A methionine, flanked by valines on a strand, was the most distinctive residue of this site on a PTS EIIB type-1 domain-containing protein from Cellulomonas.

The target sequence was: MDRDRGRGAVPRAARGTARGGGGGDVNDPGVSDEEIARALVALVGGVGNIEAVTSCAVRVRFVLRDFGAVDEDGVRGVPGVVMVARQAGQFQVVLGGRAIPVLRAVRGVLGA

The starting 63-residue minibinder was: QINLANYSVPPRAGRRLLRLLKRIIRTGGYRRWARKYGLPDPEQVRREMEETVRELEAVLAAQ

Computed backbone of the complex, before any changes:
């Protein structure tokens, strides 16, 4: 029998699967909290537009200098975003279980 | 007094989160959530989850 039985001997676990993403969105396990955070920062107008960021249990809350700089359609398209809301003088992004890991990643982007 | 023009939700993701939050609230799971993330006030976590449930219910019902 041939000992060189195929080039695909790499374990499938190394490729990752749709369901195995660490701390990721239940709908897109290939997108990291850091990728979500960078996208959100850009789409709310960049680091210079963000006065403060906080989280509650399930959402990230942005206090922004200029709400006109927000690409809200872009934010709605970010993997893991369940709902956007404007209230309490804030732009709010509901991320469910990813909210707090994403907040931590946003703070990393901002240098806080 | 939820202003629906301020909200947008994909229906499947919205219903999934709604079911999860209701279960967490009903079972007291918000206390474990608070501990996991270092949040000092689990009753505040519960209230925030209840607010999000109200928002999701209102937005999804309007669709």
């Amino acid at each position: 029998m041939d000992r060189d039985r195929g080039r695909g001997a790499v374990p499938r676990a190394a490729r990752g699967t749709a369901r195995g993403g660490g701390g990721g969105d239940v709908n897109d396990p290939g997108v990291s909290d850091e990728e979500i955070a960078r996208a959100l920062v850009a789409l709310v107008g960049g680091v210079g537009n963000i006065e403060a960021v906080t989280s509650c249990a399930v959402r990230v809350r942005f206090v922004l200098r200029d709400f006109g700089a927000v690409d809200e359609d872009g934010v709605r398209g970010v993997p893991g975003v369940v709902m956007v809301a404007r209230q309490a003088g804030q732009f709010q992004v509901v991320l469910g279980g990813r909210a707090i890991p994403v907040l931590r990643a946003v703070r990393g982007v901002l240098g806080a | 007094q939820i202003n629906l023009a301020n909200y947008s939700v994909p229906p499947r993701a919205g219903r999934r989160l709604l079911r999860l939050l209701k279960r967490i609230i009903r079972t007291g799971g918000y206390r474990r959530w608070a501990r996991k993330y270092g949040l000092p006030d689990p009753e505040q976590v519960r209230r925030e989850m209840e607010e999000t449930v109200r928002e999701l219910e209102a937005v999804l019902a309007a669709q």

All structures and outcomes here were a prediction model's reading of the interface, not laboratory measurements.

That methionine, target M83, lay against binder Y7, V9 and L56. The binder's short strand ran alongside target V82 to Q87, its second helix reached target G96, G97, I100 and P101, and its third helix covered target C56 to R59. Each step mutated the best binder so far, called the template.

The first step was N6->V, at a loop asparagine that rested against target R86 and hydrogen-bonded to its backbone. It was computed to be favorable and became the template. The valine made no lasting contact and the binder shifted: its E48 gained a salt bridge to target R61, while its strand lost hydrogen bonds to target V84 and Q87. These contacts did not clearly explain the gain.

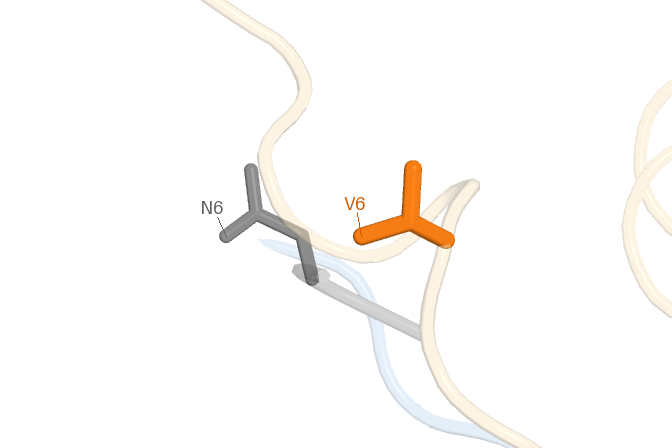
N6->V, with the old binder laid onto the new pose, the old side chain gray and the new orange; target residues, blue in close-ups, were too distant to draw. Only one of the repeated predictions is pictured each time, with dashes for its possible hydrogen bonds; the text counts only contacts that most of the models share.

T52->V changed a third-helix threonine that touched target V58 and hydrogen-bonded to R59. This was computed to be strongly unfavorable. Valine kept the V58 contact but lost the hydrogen bond, and binder W33 and E48 lost contacts too. Since the two side chains are similar in size, the missing hydroxyl was the likely cause.

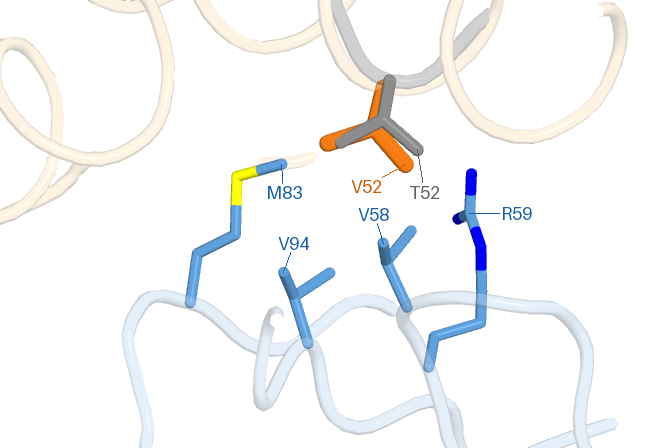
T52->V near target V58, R59, M83 and V94, with the old binder laid onto the new pose.

Next came L4->P, at a loop leucine that only grazed target R86. The computed effect was neutral, so the template stayed. Proline made no steady contact, suggesting that little depended on this position.

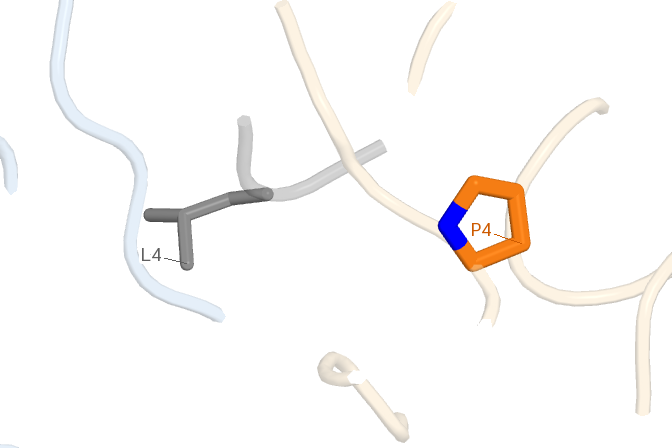
L4->P, with the old binder laid onto the new pose and no target residue within drawing range.

E48->K reversed the charge of the third-helix glutamate that lay against target C56 and paired with R61. The mutation was computed to be very unfavorable. Lysine still touched C56 but put a positive charge beside R61, probably turning attraction into repulsion.

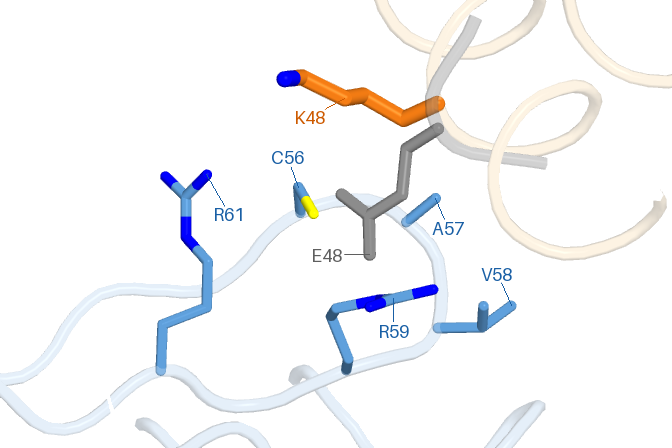
E48->K with target C56, A57, V58, R59 and R61.

In the first helix, L17->W enlarged a leucine that sat against target V82 and G96. It was computed to be markedly unfavorable, and the binder could no longer be placed reliably. The indole may have been too bulky for that space.

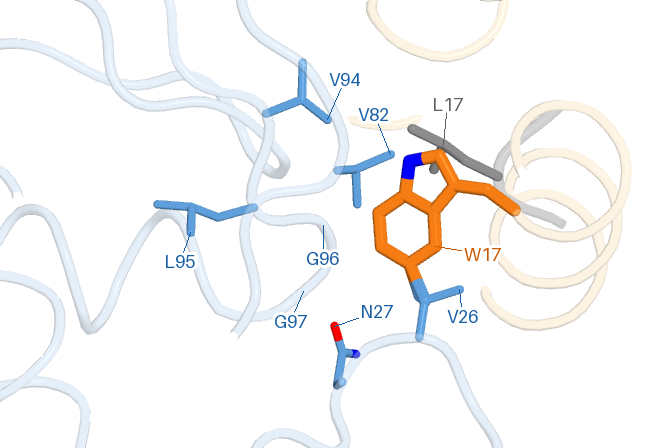
L17->W among target residues including V82, V94, L95 and G96.

One step combined S8->W in the strand with P10->A just beyond it. The serine had no stable contact in this template, and the proline merely brushed target V82. The pair was computed to be favorable and was carried forward. W8 lay against target R76 and V84 and restored the backbone hydrogen bond to V84, while A10 formed one to V82. Binder A13 also reached V82, although binder E48 lost its salt bridge. Alanine has the backbone NH that proline lacks, so longer strand pairing was a plausible reason, but this step could not separate the mutations.

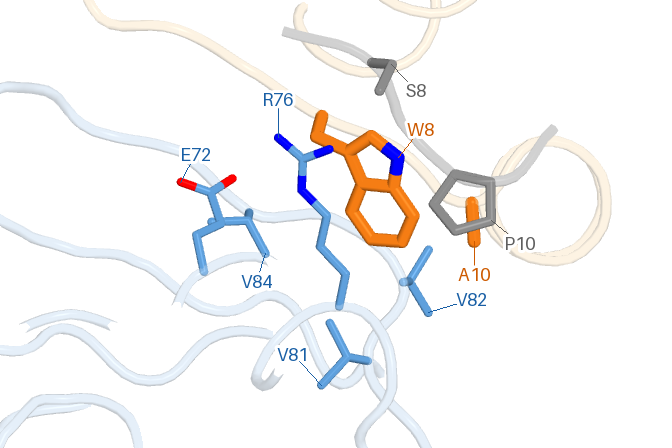
S8->W and P10->A near target R76, V82 and V84, with the old binder laid onto the new pose.

V6->N then restored the original asparagine, alongside Y37->F in the second helix. By now the valine had a backbone hydrogen bond to target R86; the tyrosine touched target I100 and P101 and hydrogen-bonded to the G97 backbone. Together they were computed to be favorable, giving a new template. N6 added packing and a side-chain hydrogen bond to R86. F37 lay against G97, I100 and P101, and its backbone hydrogen-bonded to target R104. Either the fuller hold on R86 or the more hydrophobic ring could have helped.

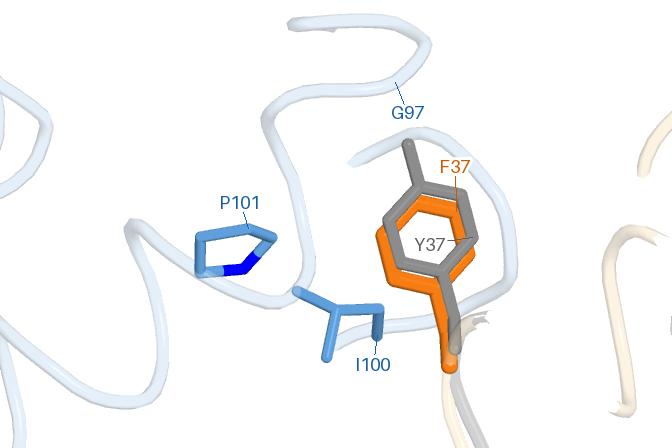
Y37->F with target G97, I100 and P101.

L21->I altered a first-helix leucine at the edge of target V58. It was computed to make no real difference and was not kept. Isoleucine likewise only skimmed V58, probably too lightly for branching to matter.

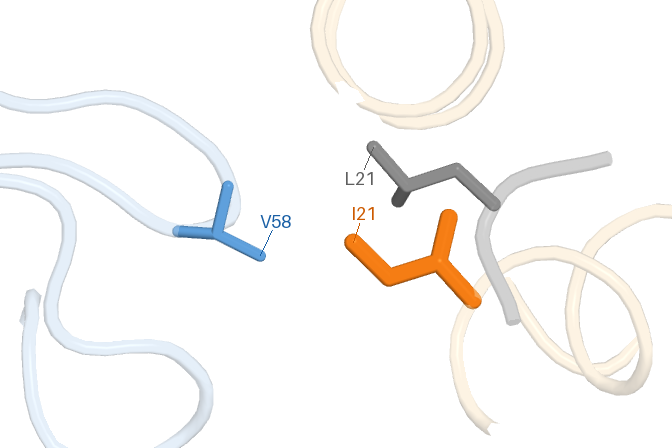
L21->I beside target V58.

W8->S removed the indole lying on target R76 and V84, while A10->R replaced the alanine paired with the target V82 backbone. The result was computed to be neutral, leaving the template unchanged. Both positions kept their backbone hydrogen bonds, and serine hydrogen-bonded to R76. The main chain seemed to matter more here than the side chains.

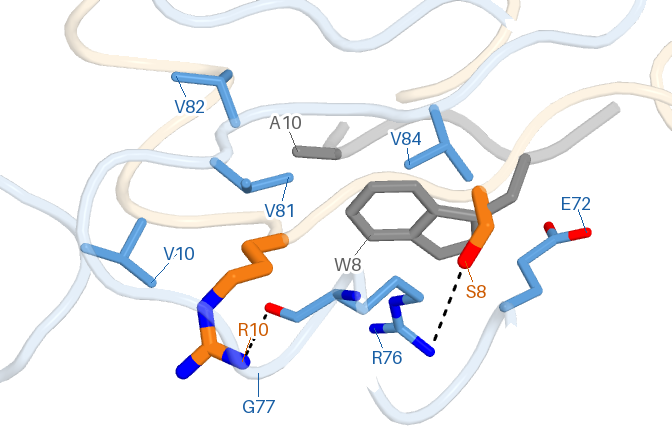
W8->S and A10->R near target E72, R76, V82 and V84.

A10->P, on its own, returned proline to the position that bonded to the target V82 backbone. This was computed to be strongly unfavorable. The hydrogen bond disappeared, along with the packing of binder W8 on target V84 and binder A13 on V82. With arginine having been tolerated, the likeliest cause was proline's inability to donate that bond.

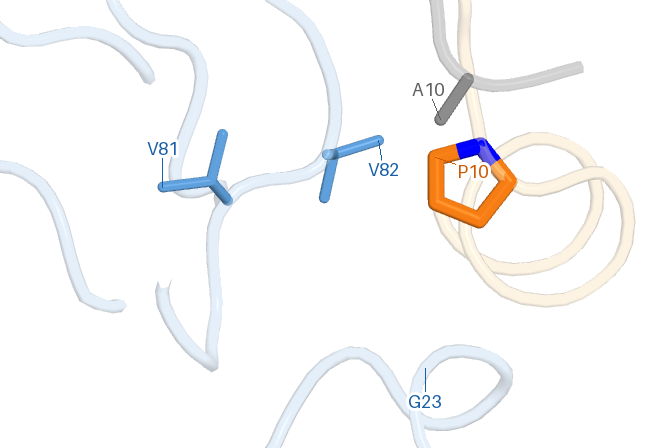
A10->P with target G23, V81 and V82.

N6->H and E48->F replaced the asparagine holding target R86 and the glutamate that now touched target C56 and hydrogen-bonded to the A57 backbone. They were computed to be neutral together and were dropped. Histidine kept the main-chain bond and packing with R86; phenylalanine kept only C56. An acid thus appeared dispensable at position 48, which supported repulsion as the trouble with lysine.

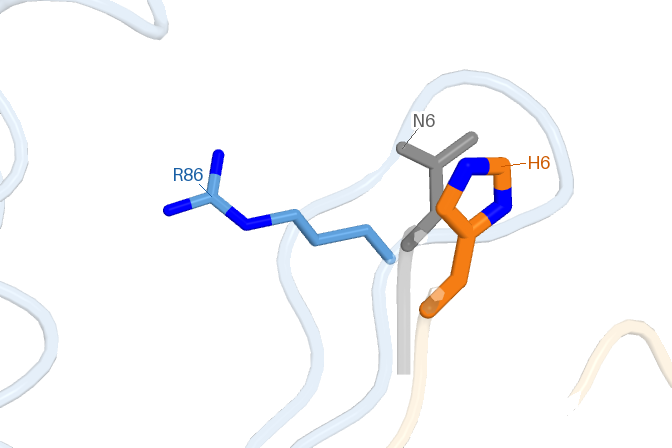
N6->H beside target R86.

L39->D and L56->D put aspartates in place of a loop leucine on target I100 and a third-helix leucine on target M83. The combination was computed to be highly unfavorable, leaving no dependable pose. Burying charge against those nonpolar residues was probably costly, though either mutation might have been responsible.

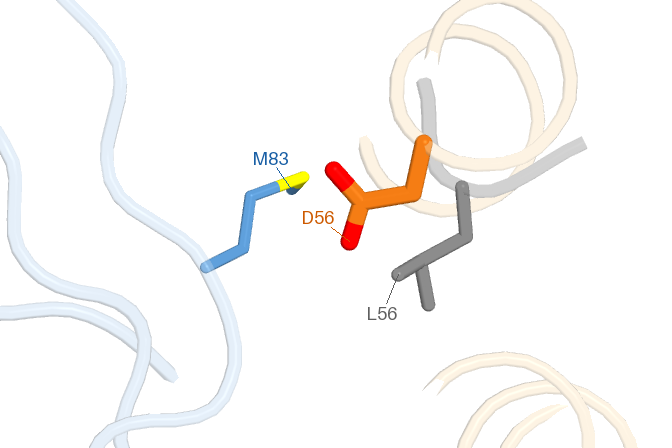
L56->D beside target M83, with the variant laid onto the earlier design's pose.

R46->K exchanged a third-helix arginine that had no regular partner on the target. The computed outcome was essentially unchanged, and so was the template. Lysine, of the same charge, found no partner either.

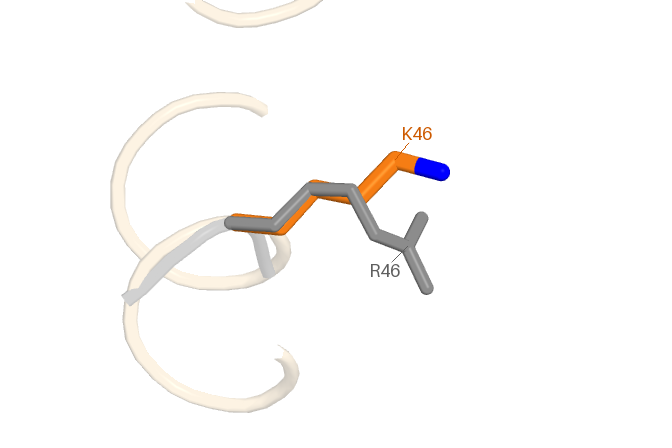
R46->K, with no target residue near enough to draw.

W33->I came with V45->G. The second-helix tryptophan covered target V58, G96 and G97 and hydrogen-bonded to the A57 backbone, while the third-helix valine touched A57. The step was computed to be neutral and was not adopted. Isoleucine scarcely reached A57, and glycine made no lasting contact. The contacts did not explain why these losses were tolerated.

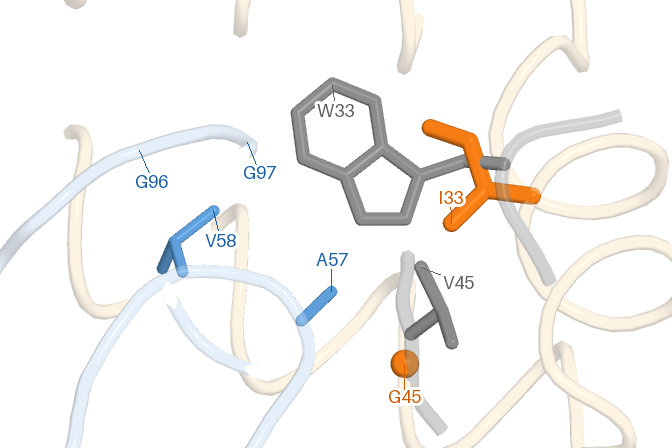
W33->I and V45->G with target A57, V58, G96 and G97.

W8->Q and E48->N substituted amides for the tryptophan on target R76 and V84 and the glutamate on target C56 and A57. Computed to be neither favorable nor unfavorable, they were set aside. Glutamine preserved the tryptophan's contacts, while asparagine kept only C56. Both positions again seemed to accept quite different side chains.

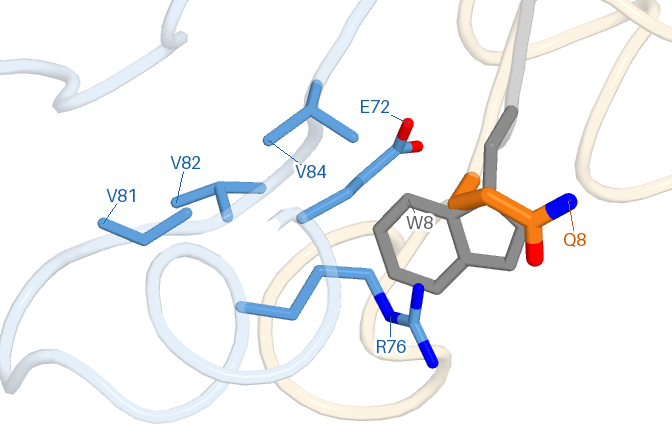
W8->Q near target E72, R76, V82 and V84.

A58->E added a charge at a third-helix alanine with no stable target contact. This was computed to be neutral, and the template stood. The glutamate did not engage the target, presumably lying outside the interface.

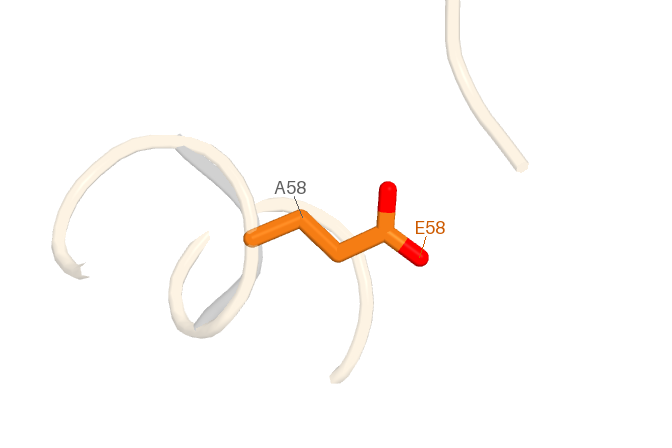
A58->E, with no target residue close enough to show.

A13->D and F37->H changed the first-helix alanine on target V82 and the phenylalanine contacting target G97, I100, P101 and R104. The computed effect was negligible, and neither was retained. Aspartate still touched V82. Histidine kept I100 and hydrogen-bonded to the G97 backbone, perhaps offsetting its lost contacts.

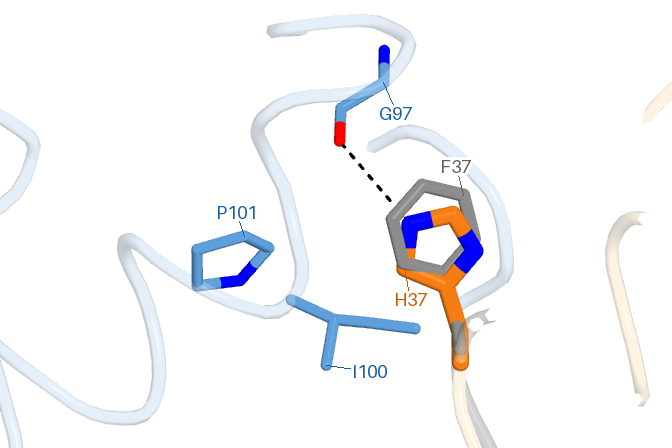
F37->H with target G97, I100 and P101.

The best design was the template produced by V6->N and Y37->F: QINLANYWVAPRAGRRLLRLLKRIIRTGGYRRWARKFGLPDPEQVRREMEETVRELEAVLAAQ

It differed from the start by S8->W, P10->A and Y37->F, position 6 having returned to asparagine. It was computed to be far more favorable than the start, with a confidently predicted interface.

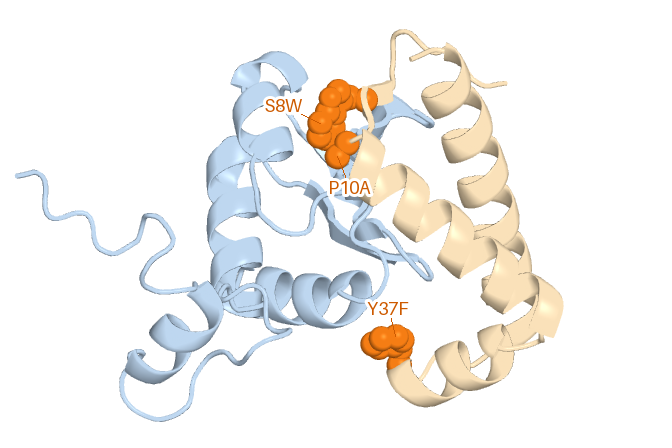
The final complex, with the target pale blue, the binder pale orange and the side chains that differ from the start as orange spheres.

Overall, the predictions favored a binder that paired its backbone with target V82, V84 and R86 through positions 10, 8 and 6. Side chains there could vary, provided position 10 kept its backbone NH. They favored threonine at binder 52, able both to touch target V58 and to hydrogen-bond to R59, and leucine at 17 against target V82 and G96. Leucines at binder 39 and 56, tested only together, covered target I100 and M83, and every ring tried at 37 reached I100. Binder Y7, V9, M49 and E55 also lined the interface but were never varied, while W33 and V45 were replaceable despite their contacts. The predictions argued against proline at 10, tryptophan's bulk at 17, losing the hydroxyl at 52, a positive charge at 48 beside target R61, and acids at both 39 and 56.